An arginine projected from a helix of the target, the DUF5659 domain-containing protein from Limosilactobacillus, into a cluster of acidic side chains on an antibody Fv. Further back along the helix lay a hydrophobic patch of phenylalanine, tryptophan and valine, and a short strand with its flanking loops made up most of the remaining site. All structures and changes in binding described here were predicted by computation, not measured.

Target sequence: MNTATLKALQNWLHGRGYILEQGDSQLILKYHGKERAVITSPDRYQVKDLDLDFNDWVEFNKCIRNIRHYLASND

Starting Fv: VH: QVQLVQSGAEVKKPGASVKVSCKGSGYTDTGDLYHWVRQAPGQRLEWIGEIDPEDGDTDYNQKFKGRVTLTVDISASTAYMELSSLRSEDTAVYYCARAALSGDSSTNGLVWGQGTLVTVSS VL: DVVMTQSPLSLPVTPGEPASISCRSSQSDLESDDSIFANWYLQKPGQSPQLLIYGFSKRFSGVPDRFSGSGSGTDFTLKISRVEAEDVGVYYCMQEGYDHGTFGQGTKVEIK

Folding the sequences together gives this model.
């Protein structure tokens, strides 16, 4: 999987039901209209208080990992 | 039944390398990360790194960066951890772990391999 | 370089009594709006670790409701409301949600 561009990353996330929006100096990860995380750098992000079942939590963490890797590659 | 089966115990000399395999079976989902963890005798669990089988992308604990390489053979459903320039303090049980995910969330869980003892002695 | 520090390291208990294990992250650059949490694992004698608590306070499937997790800032707690003989083993915490954490030193819970 190639998430080297923001658009490629957004498409990959969309396939998993997530929308990644570019804000002012941050990325905002949403699921069904709710913010799930705000990511400002590869090493700094805020996770919202999430009541996720284990499967959804595992998928969420993989999404965060790929966003962090995108930022590390494109800072 | 979802299983992770690791290769057998290894005895190595300092300076050598070891490659531990972790074969998965019973999975219906191919996308979850493989995690690697070790435990030296009488010591705490220590995270080594992880690999995404989808694209081979890795994260390593900085302590091991430069000495550890994680790989996956997707066709064989097998993850590998190779640790080089072995030292006596690398003597430990090495575990792989992976989430077992299905469409029915009631059976999902975190699955660990049985562990592989690597002994480094002169 | 995140260090997780557990207290106590040894916890002898009488069955039926409560137990509490603390875990503290050394995360130094955490701002007030950053979120971190701890996963909790139990390693029974001779076994691989098993997940107890993930996220802030979610019990993993099959984990009895006598186990609960909580946390605020860099401080996390695992509680067992009434310890049973099957609960013996070493309990580990591990940080998630920010810099990659390490496992804590472990807390050995045993019947006295």
């Amino acid at each position: 999987m190639n998430t080297a561009t923001l658009k490629a990353l957004q498409n990959w996330l969309h396939g998993r039901g997530y929308i990644l929006e570019q804000g002012d100096s941050q990325l905002i990860l949403k699921y069904h209209g709710k913010e799930r995380a705000v990511i400002t750098s590869p090493d700094r992000y805020q996770v919202k208080d999430l009541d996720l079942d284990f499967n959804d939590w595992v998928e969420f963490n993989k999404c965060i990992r790929n966003i962090r890797h995108y930022l590390a590659s494109n800072d | 039944q979802v299983q992770l089966v690791q290769s057998g115990a290894e005895v190595k000399k300092p300076g050598a390398s070891v490659k531990v395999s972790c074969k998965g079976s019973g999975y219906t989902d191919t996308g979850d990360l493989y995690h690697w963890v070790r435990q030296a005798p009488g010591q705490r669990l220590e995270w080594i790194g992880e690999i995404d089988p989808e694209d081979g992308d890795t994260d390593y604990n900085q302590k091991f960066k430069g000495r550890v390489t994680l790989t996956v053979d997707i066709s064989a459903s097998t993850a590998y951890m190779e640790l080089s320039s072995l030292r006596s303090e690398d003597t430990a049980v090495y575990y792989c772990a992976r989430a077992a995910l299905s469409g029915d969330s009631s059976t999902n869980g975190l699955v660990w391999g049985q562990g592989t003892l690597v002994t480094v002695s002169s | 370089d995140v260090v997780m520090t557990q207290s106590p390291l040894s916890l002898p208990v009488t069955p039926g009594e409560p137990a509490s294990i603390s875990c503290r992250s050394s995360q130094s650059d955490l701002e007030s709006d950053d979120s971190i949490f701890a996963n909790w694992y139990l390693q029974k004698p001779g076994q691989s670790p098993q997940l107890l608590i993930y996220g802030f306070s979610k019990r993993f499937s099959g984990v009895p409701d006598r186990f609960s997790g909580s946390g605020s800032g860099t401080d996390f707690t695992l509680k067992i409301s009434r310890v049973e003989a099957e609960d013996v083993g070493v309990y580990y915490c591990m940080q998630e949600g920010y810099d990659h954490g390490t496992f804590g030193q472990g807390t050995k819970v045993e019947i006295k």

Numbering is sequential along each chain; antibody residues are marked VH or VL, and unmarked residues belong to the target. At the start, CDR-H2 faced the arginine, Arg65, along with Lys62 and His69. CDR-H3, CDR-L2 and the VL framework surrounded Phe54, while CDR-L1 met the strand from Arg44 to Val47. Each variant was built on, and compared with, the best design so far, termed the incumbent.

The first variant, VL S35R, ranked level with the starting design. The CDR-L1 serine had rested against Val47 and hydrogen-bonded to its backbone, whereas the longer arginine formed a salt bridge with Asp49. One interaction apparently compensated for the other.

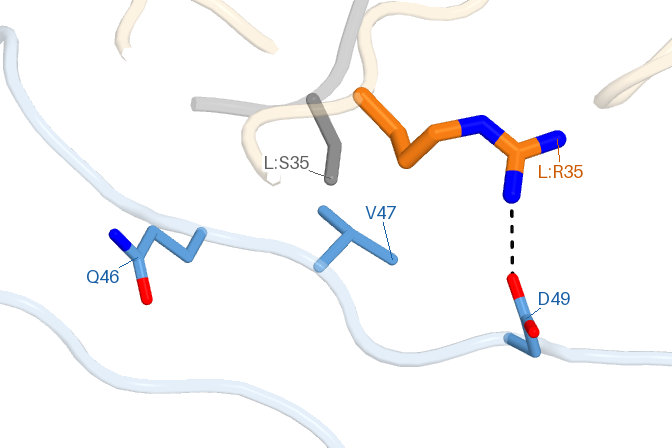
VL S35R, with the old side chain in gray, the new one in orange, and target residues Gln46, Val47 and Asp49 in blue. These views use one predicted model apiece and draw its polar contacts as dashes; the text counts only contacts that most of the models share.

VH G109K, in CDR-H3, left predicted affinity essentially unchanged. The glycine had only grazed Phe54, and the lysine found no stable partner. Nearby, VH Ala99 lost contact with Val58 and VH Leu101 with Asn55, at no evident cost.

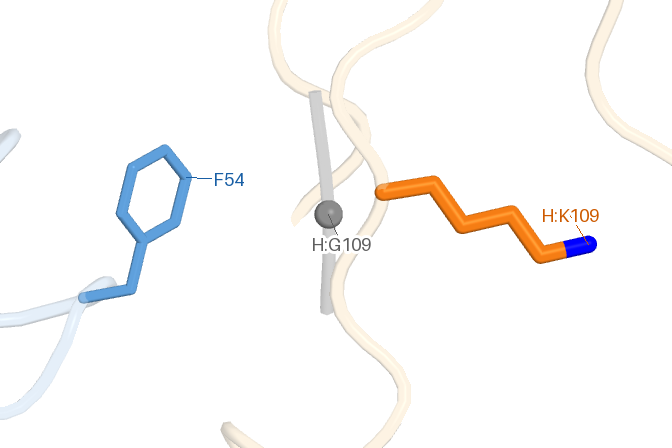
VH G109K beside target Phe54.

The charge reversal VH D59R, in CDR-H2, ranked neither higher nor lower. It removed a salt bridge to Arg65 and a hydrogen bond to His69, and it put a positive charge near Arg65. However, the new arginine lay against both residues, and VL Tyr98 gained contact with Arg68, so packing may have offset the poorer electrostatics.

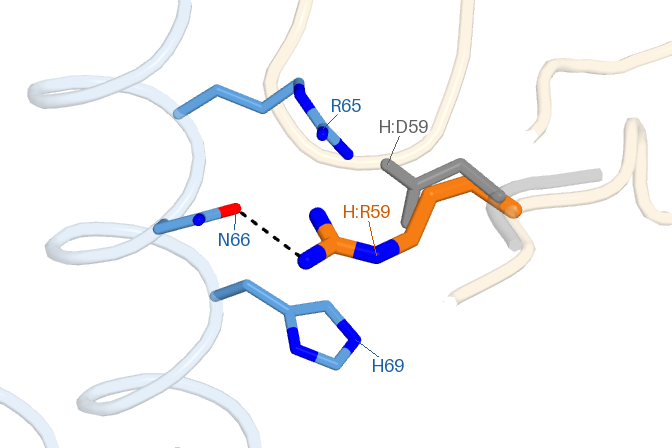
VH D59R with target Arg65, Asn66 and His69, the old binder superposed on the new pose.

Together, VH G31E and VH D57W had no appreciable effect on predicted binding. VH position 31 kept its backbone hydrogen bond to Lys62. At VH position 57, tryptophan exchanged the aspartate's polar bonds with Arg65 and His69 for packing across Arg65, Arg68 and His69. VH Glu50 and VH Asp59 lost their salt bridges to Arg65 while VH Asp55 gained one, suggesting that the acidic loop could engage this residue in several ways.

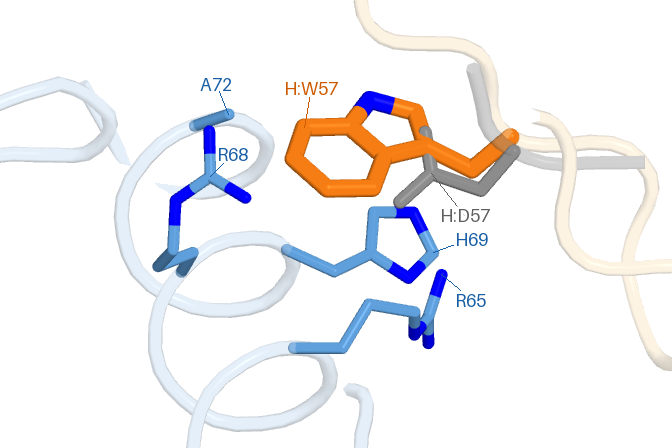
VH D57W with target Arg65, Arg68, His69 and Ala72, the old binder superposed on the new pose.

The framework replacement VL Y54E was predicted to weaken binding severely. The tyrosine had hydrogen-bonded to the backbone of Leu52 and Phe54 while lying against Asp53, Phe54 and Trp57. The variant could not be placed reliably on the target, so its contacts were unknown. Plausibly, glutamate both removed the ring that covered a hydrophobic surface and brought an unfavorable charge close to Asp53.

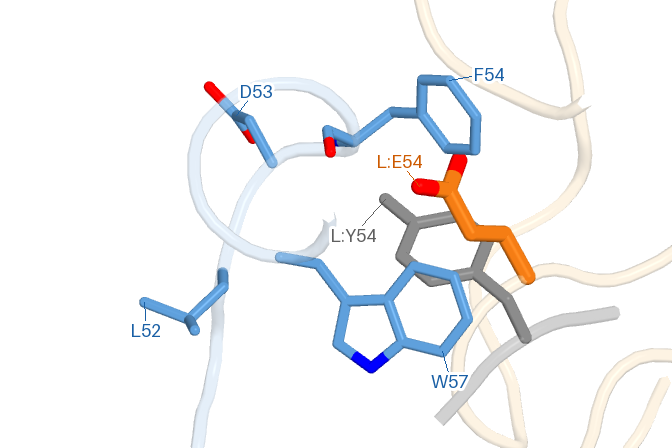
VL Y54E, laid onto the earlier design's pose, with target Leu52, Asp53, Phe54 and Trp57.

With VH S102N, predicted affinity held steady. The backbone hydrogen bond from this CDR-H3 position to Asn55 gave way to a marginal contact, which implied that the bond had contributed little.

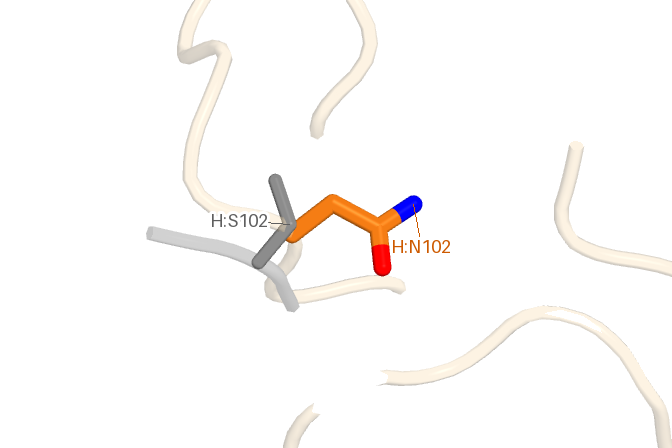
VH S102N, with no target residue near enough to be drawn.

VH L101M ranked alongside the incumbent. Methionine preserved the leucine's contacts with Asn55 and Val58 but not with Phe54, and VL Phe37 gained contact with Leu50. Either flexible nonpolar side chain seemed adequate against this part of the helix.

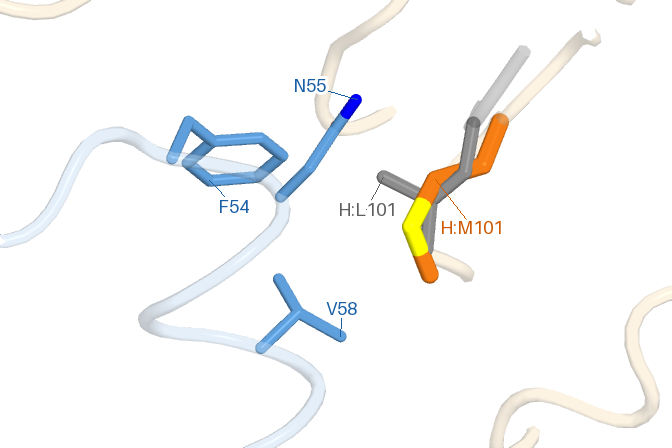
VH L101M with target Phe54, Asn55 and Val58.

VL S35V was predicted neither to boost nor to diminish binding. Lacking a hydroxyl, valine gave up the hydrogen bond to the Val47 backbone and only brushed Tyr45 and Val47. Since arginine had also been tolerated, the serine's bond appeared dispensable in the starting design, which was still the incumbent.

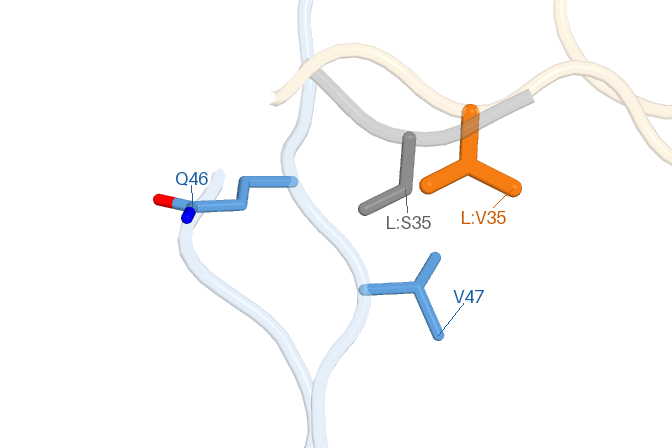
VL S35V with target Gln46 and Val47.

With VL E96Q, in CDR-L3, predicted affinity rose, and the variant became the incumbent. The glutamate had made no lasting contact, and the glutamine only just reached Tyr45 and Asn61, too little to explain the gain. One possibility was that a neutral amide cost less to shield from water at the interface than an unpaired carboxylate of similar size.

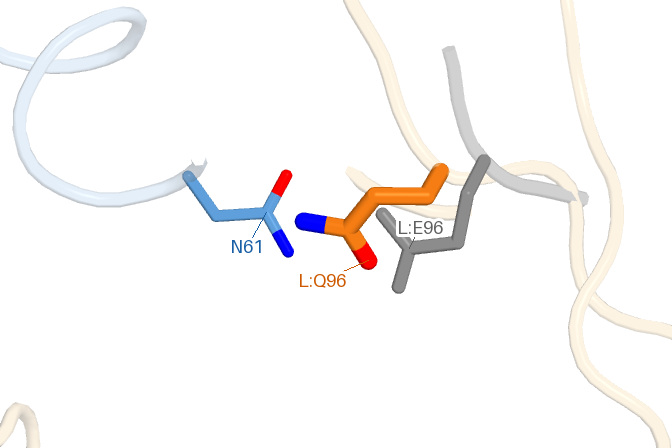
VL E96Q beside target Asn61.

On this new background, VH T58D made no real difference to the ranking. The threonine had sat at the fringe of Arg65, and the aspartate remained peripheral to Arg65 and His69. An extra negative charge near the basic patch formed no salt bridge and seemed to add nothing.

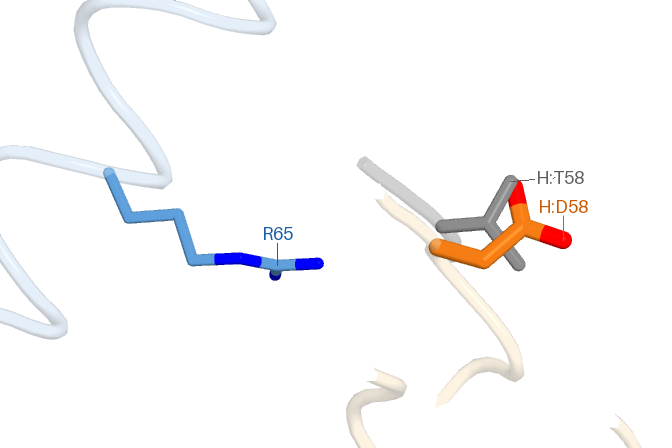
VH T58D beside target Arg65.

The pair VH N108Y and VL D99R was predicted to strengthen binding, and both replacements were carried forward. In CDR-H3, where asparagine had scarcely reached Asn55, tyrosine spread over Phe54, Asn55 and Val58 and made a backbone hydrogen bond to Asn55. In CDR-L3, a previously unengaged position now lay against Asp43, forming a salt bridge and a backbone-to-backbone hydrogen bond. VL Gln96 and VL Gly97 also gained hydrogen bonds to Tyr45, as did VH Ser106 to Asn55, although VH Ala99 and VH Leu101 ceded some packing. Broader aromatic cover and a complementary charge were both reasonable causes, but neither replacement was tested alone.

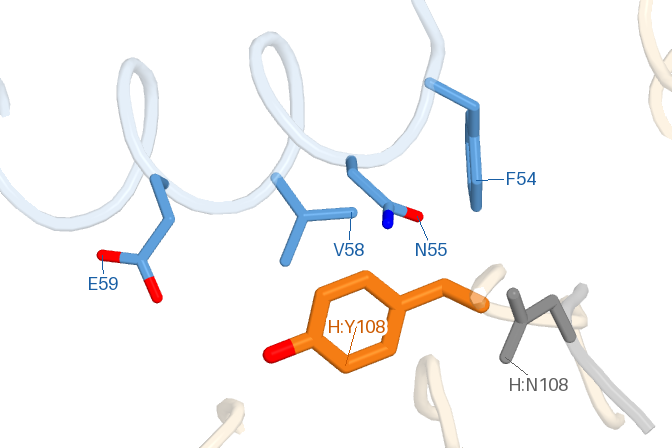
VH N108Y with target Phe54, Asn55, Val58 and Glu59.

VH L110I ranked on a par with the new incumbent. Isoleucine settled against Phe54, which leucine had only skimmed, and VL Gln96 gained packing with Tyr45 and Trp57. These added contacts brought no discernible benefit, and leucine was retained.

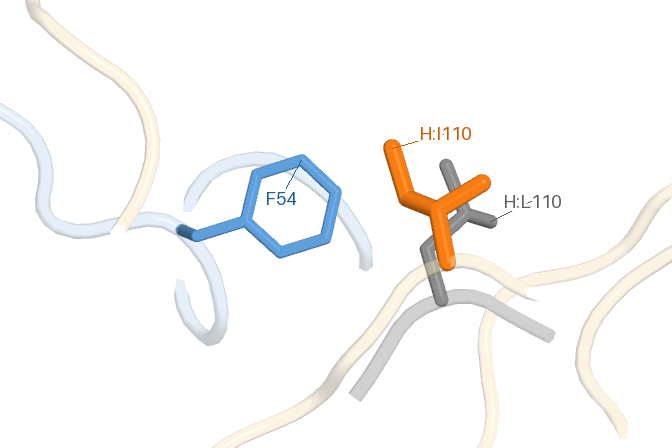
VH L110I beside target Phe54.

VH E50G was predicted to diminish binding. The CDR-H2 glutamate had lain against Arg65 and formed a salt bridge with it, and glycine could do neither. Although VH Asp59 picked up a bridge to Arg65, VL Gln96 and VL Gly97 lost their hydrogen bonds to Tyr45. Because the VH Glu50 bridge had disappeared without penalty in the VH G31E and D57W variant, the cost here may have come as much from the missing bulk and the disturbance to CDR-L3 as from the lost charge.

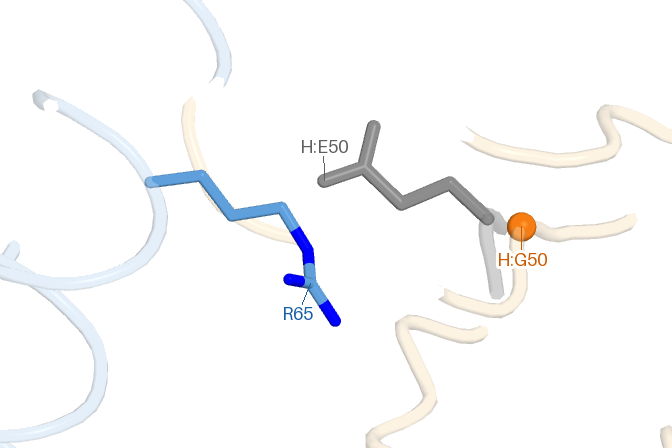
VH E50G beside target Arg65.

VL F60V, in CDR-L2, left the ranking where it was. The smaller valine no longer reached Phe54, but VH Ala99 and VH Leu101 came into contact with that ring and may have compensated. The backbone hydrogen bonds from VH Ser106 and VH Tyr108 to Asn55 were also lost without a net penalty.

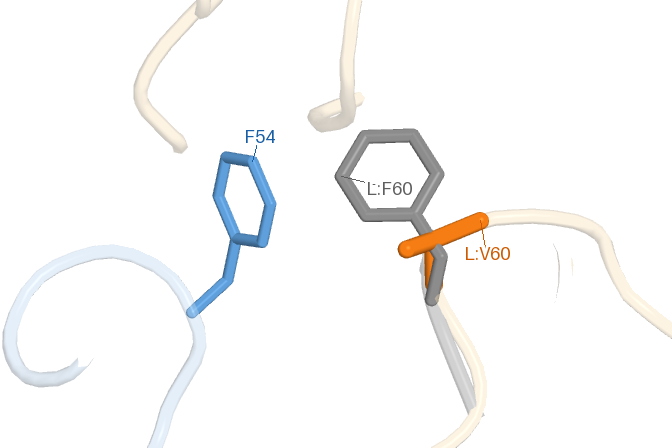
VL F60V beside target Phe54.

With VL G97H, predicted affinity fell. Histidine rested against Tyr45, but the glycine's backbone-to-backbone hydrogen bond with that residue disappeared, as did the bond from VL Gln96. Glycine probably allowed a close approach or a backbone conformation that a bulky residue could not. CDR-H3 also lost hydrogen bonds to Asn55, but their loss had been tolerated in VL F60V, making the changes at Tyr45 the likelier cause.

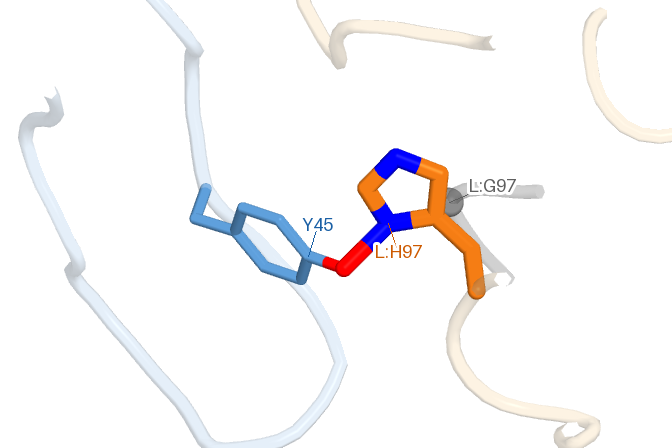
VL G97H with target Tyr45, the old binder superposed on the new pose.

VL F56L ranked higher and became the incumbent. Both side chains at this CDR-L2 position contacted Leu50, so the visible differences lay elsewhere: VL Phe37 now packed against Leu50, VL Lys58 against Asp51, and VL Gln96 against Trp57. The smaller leucine may have let its neighbors sit closer to the target while preserving the hydrophobic contact.

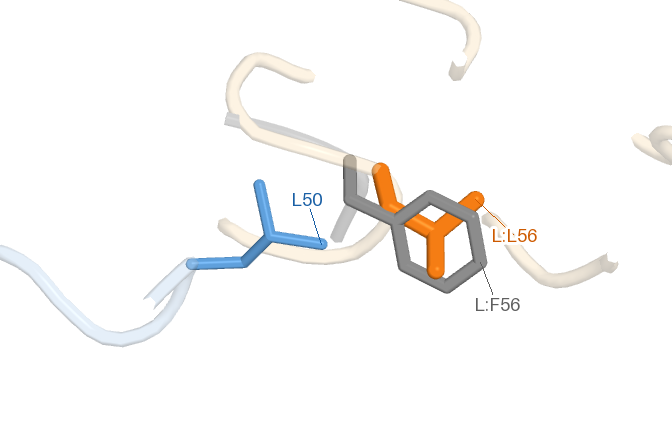
VL F56L beside target Leu50.

VH A99S did not noticeably shift predicted affinity. Serine touched Val58 as alanine had, and its hydroxyl found no partner on the target. CDR-L1 gained polar contacts with Gln46 and Arg44 while VH Asp55 lost its bond to the Met1 backbone, with no apparent net effect.

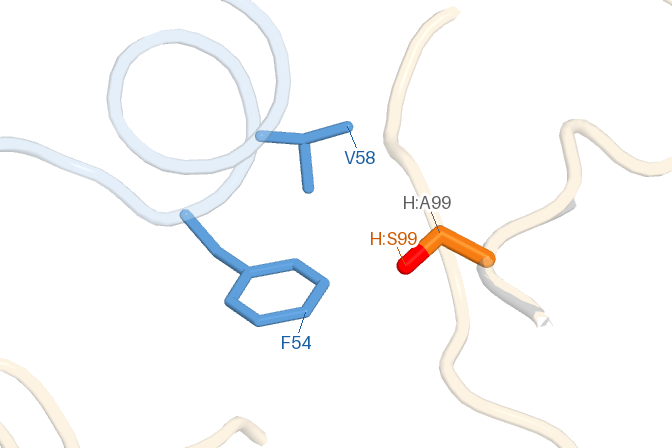
VH A99S with target Phe54 and Val58.

Combining VH L33M with VH Y108W gave a variant that ranked about equal to the incumbent. Methionine took over the leucine's packing against Arg65. Tryptophan lay against Asn55 and hydrogen-bonded to it, but lacked the tyrosine's contacts with Phe54 and Val58. Unless the methionine masked a loss, those contacts were probably not essential.

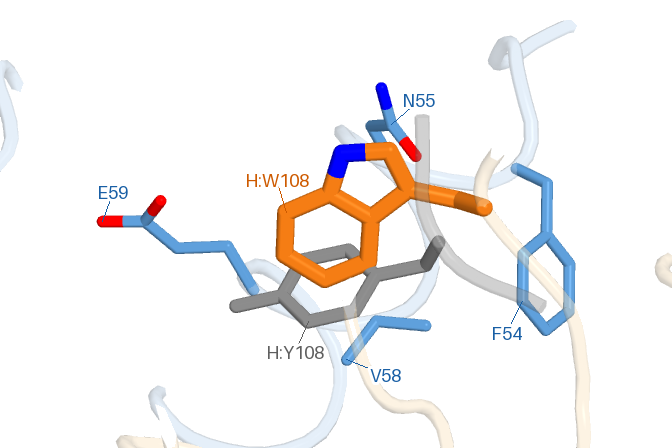
VH Y108W with target Phe54, Asn55, Val58 and Glu59.

The best design overall was therefore the one carrying VH N108Y with VL F56L, E96Q and D99R. It ranked far higher than the starting Fv, and its interface was modelled with confidence.

Final Fv: VH: QVQLVQSGAEVKKPGASVKVSCKGSGYTDTGDLYHWVRQAPGQRLEWIGEIDPEDGDTDYNQKFKGRVTLTVDISASTAYMELSSLRSEDTAVYYCARAALSGDSSTYGLVWGQGTLVTVSS VL: DVVMTQSPLSLPVTPGEPASISCRSSQSDLESDDSIFANWYLQKPGQSPQLLIYGLSKRFSGVPDRFSGSGSGTDFTLKISRVEAEDVGVYYCMQQGYRHGTFGQGTKVEIK

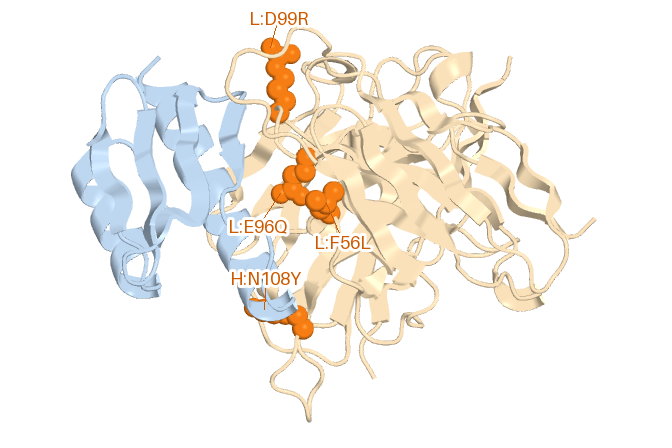
The whole final complex, with the target in pale blue, the binder in pale orange, and side chains that differ from the start as orange spheres.

Taken together, the predictions favored a binder matched to each part of the site. At the hydrophobic patch around Phe54 and Trp57, they favored keeping VL Tyr54, whose ring supplied packing and which also bonded to the target backbone; leucine was preferred to phenylalanine at VL position 56, opposite Leu50. Along the strand, they favored a neutral amide at VL position 96 and glycine at VL position 97, both bonded to Tyr45. Arginine at VL position 99, facing Asp43, and an aromatic residue at VH position 108, over Asn55, were supported only as a pair. At Arg65, they favored retaining VH Glu50 within an acidic CDR-H2.

The changes to avoid were a carboxylate at VL position 54 or 96, bulk at VL position 97, and removal of the VH Glu50 side chain. VL positions 35 and 60, VH positions 57 to 59 and much of CDR-H3 tolerated the replacements tried, but extra contacts or charges there were not enough to raise predicted affinity.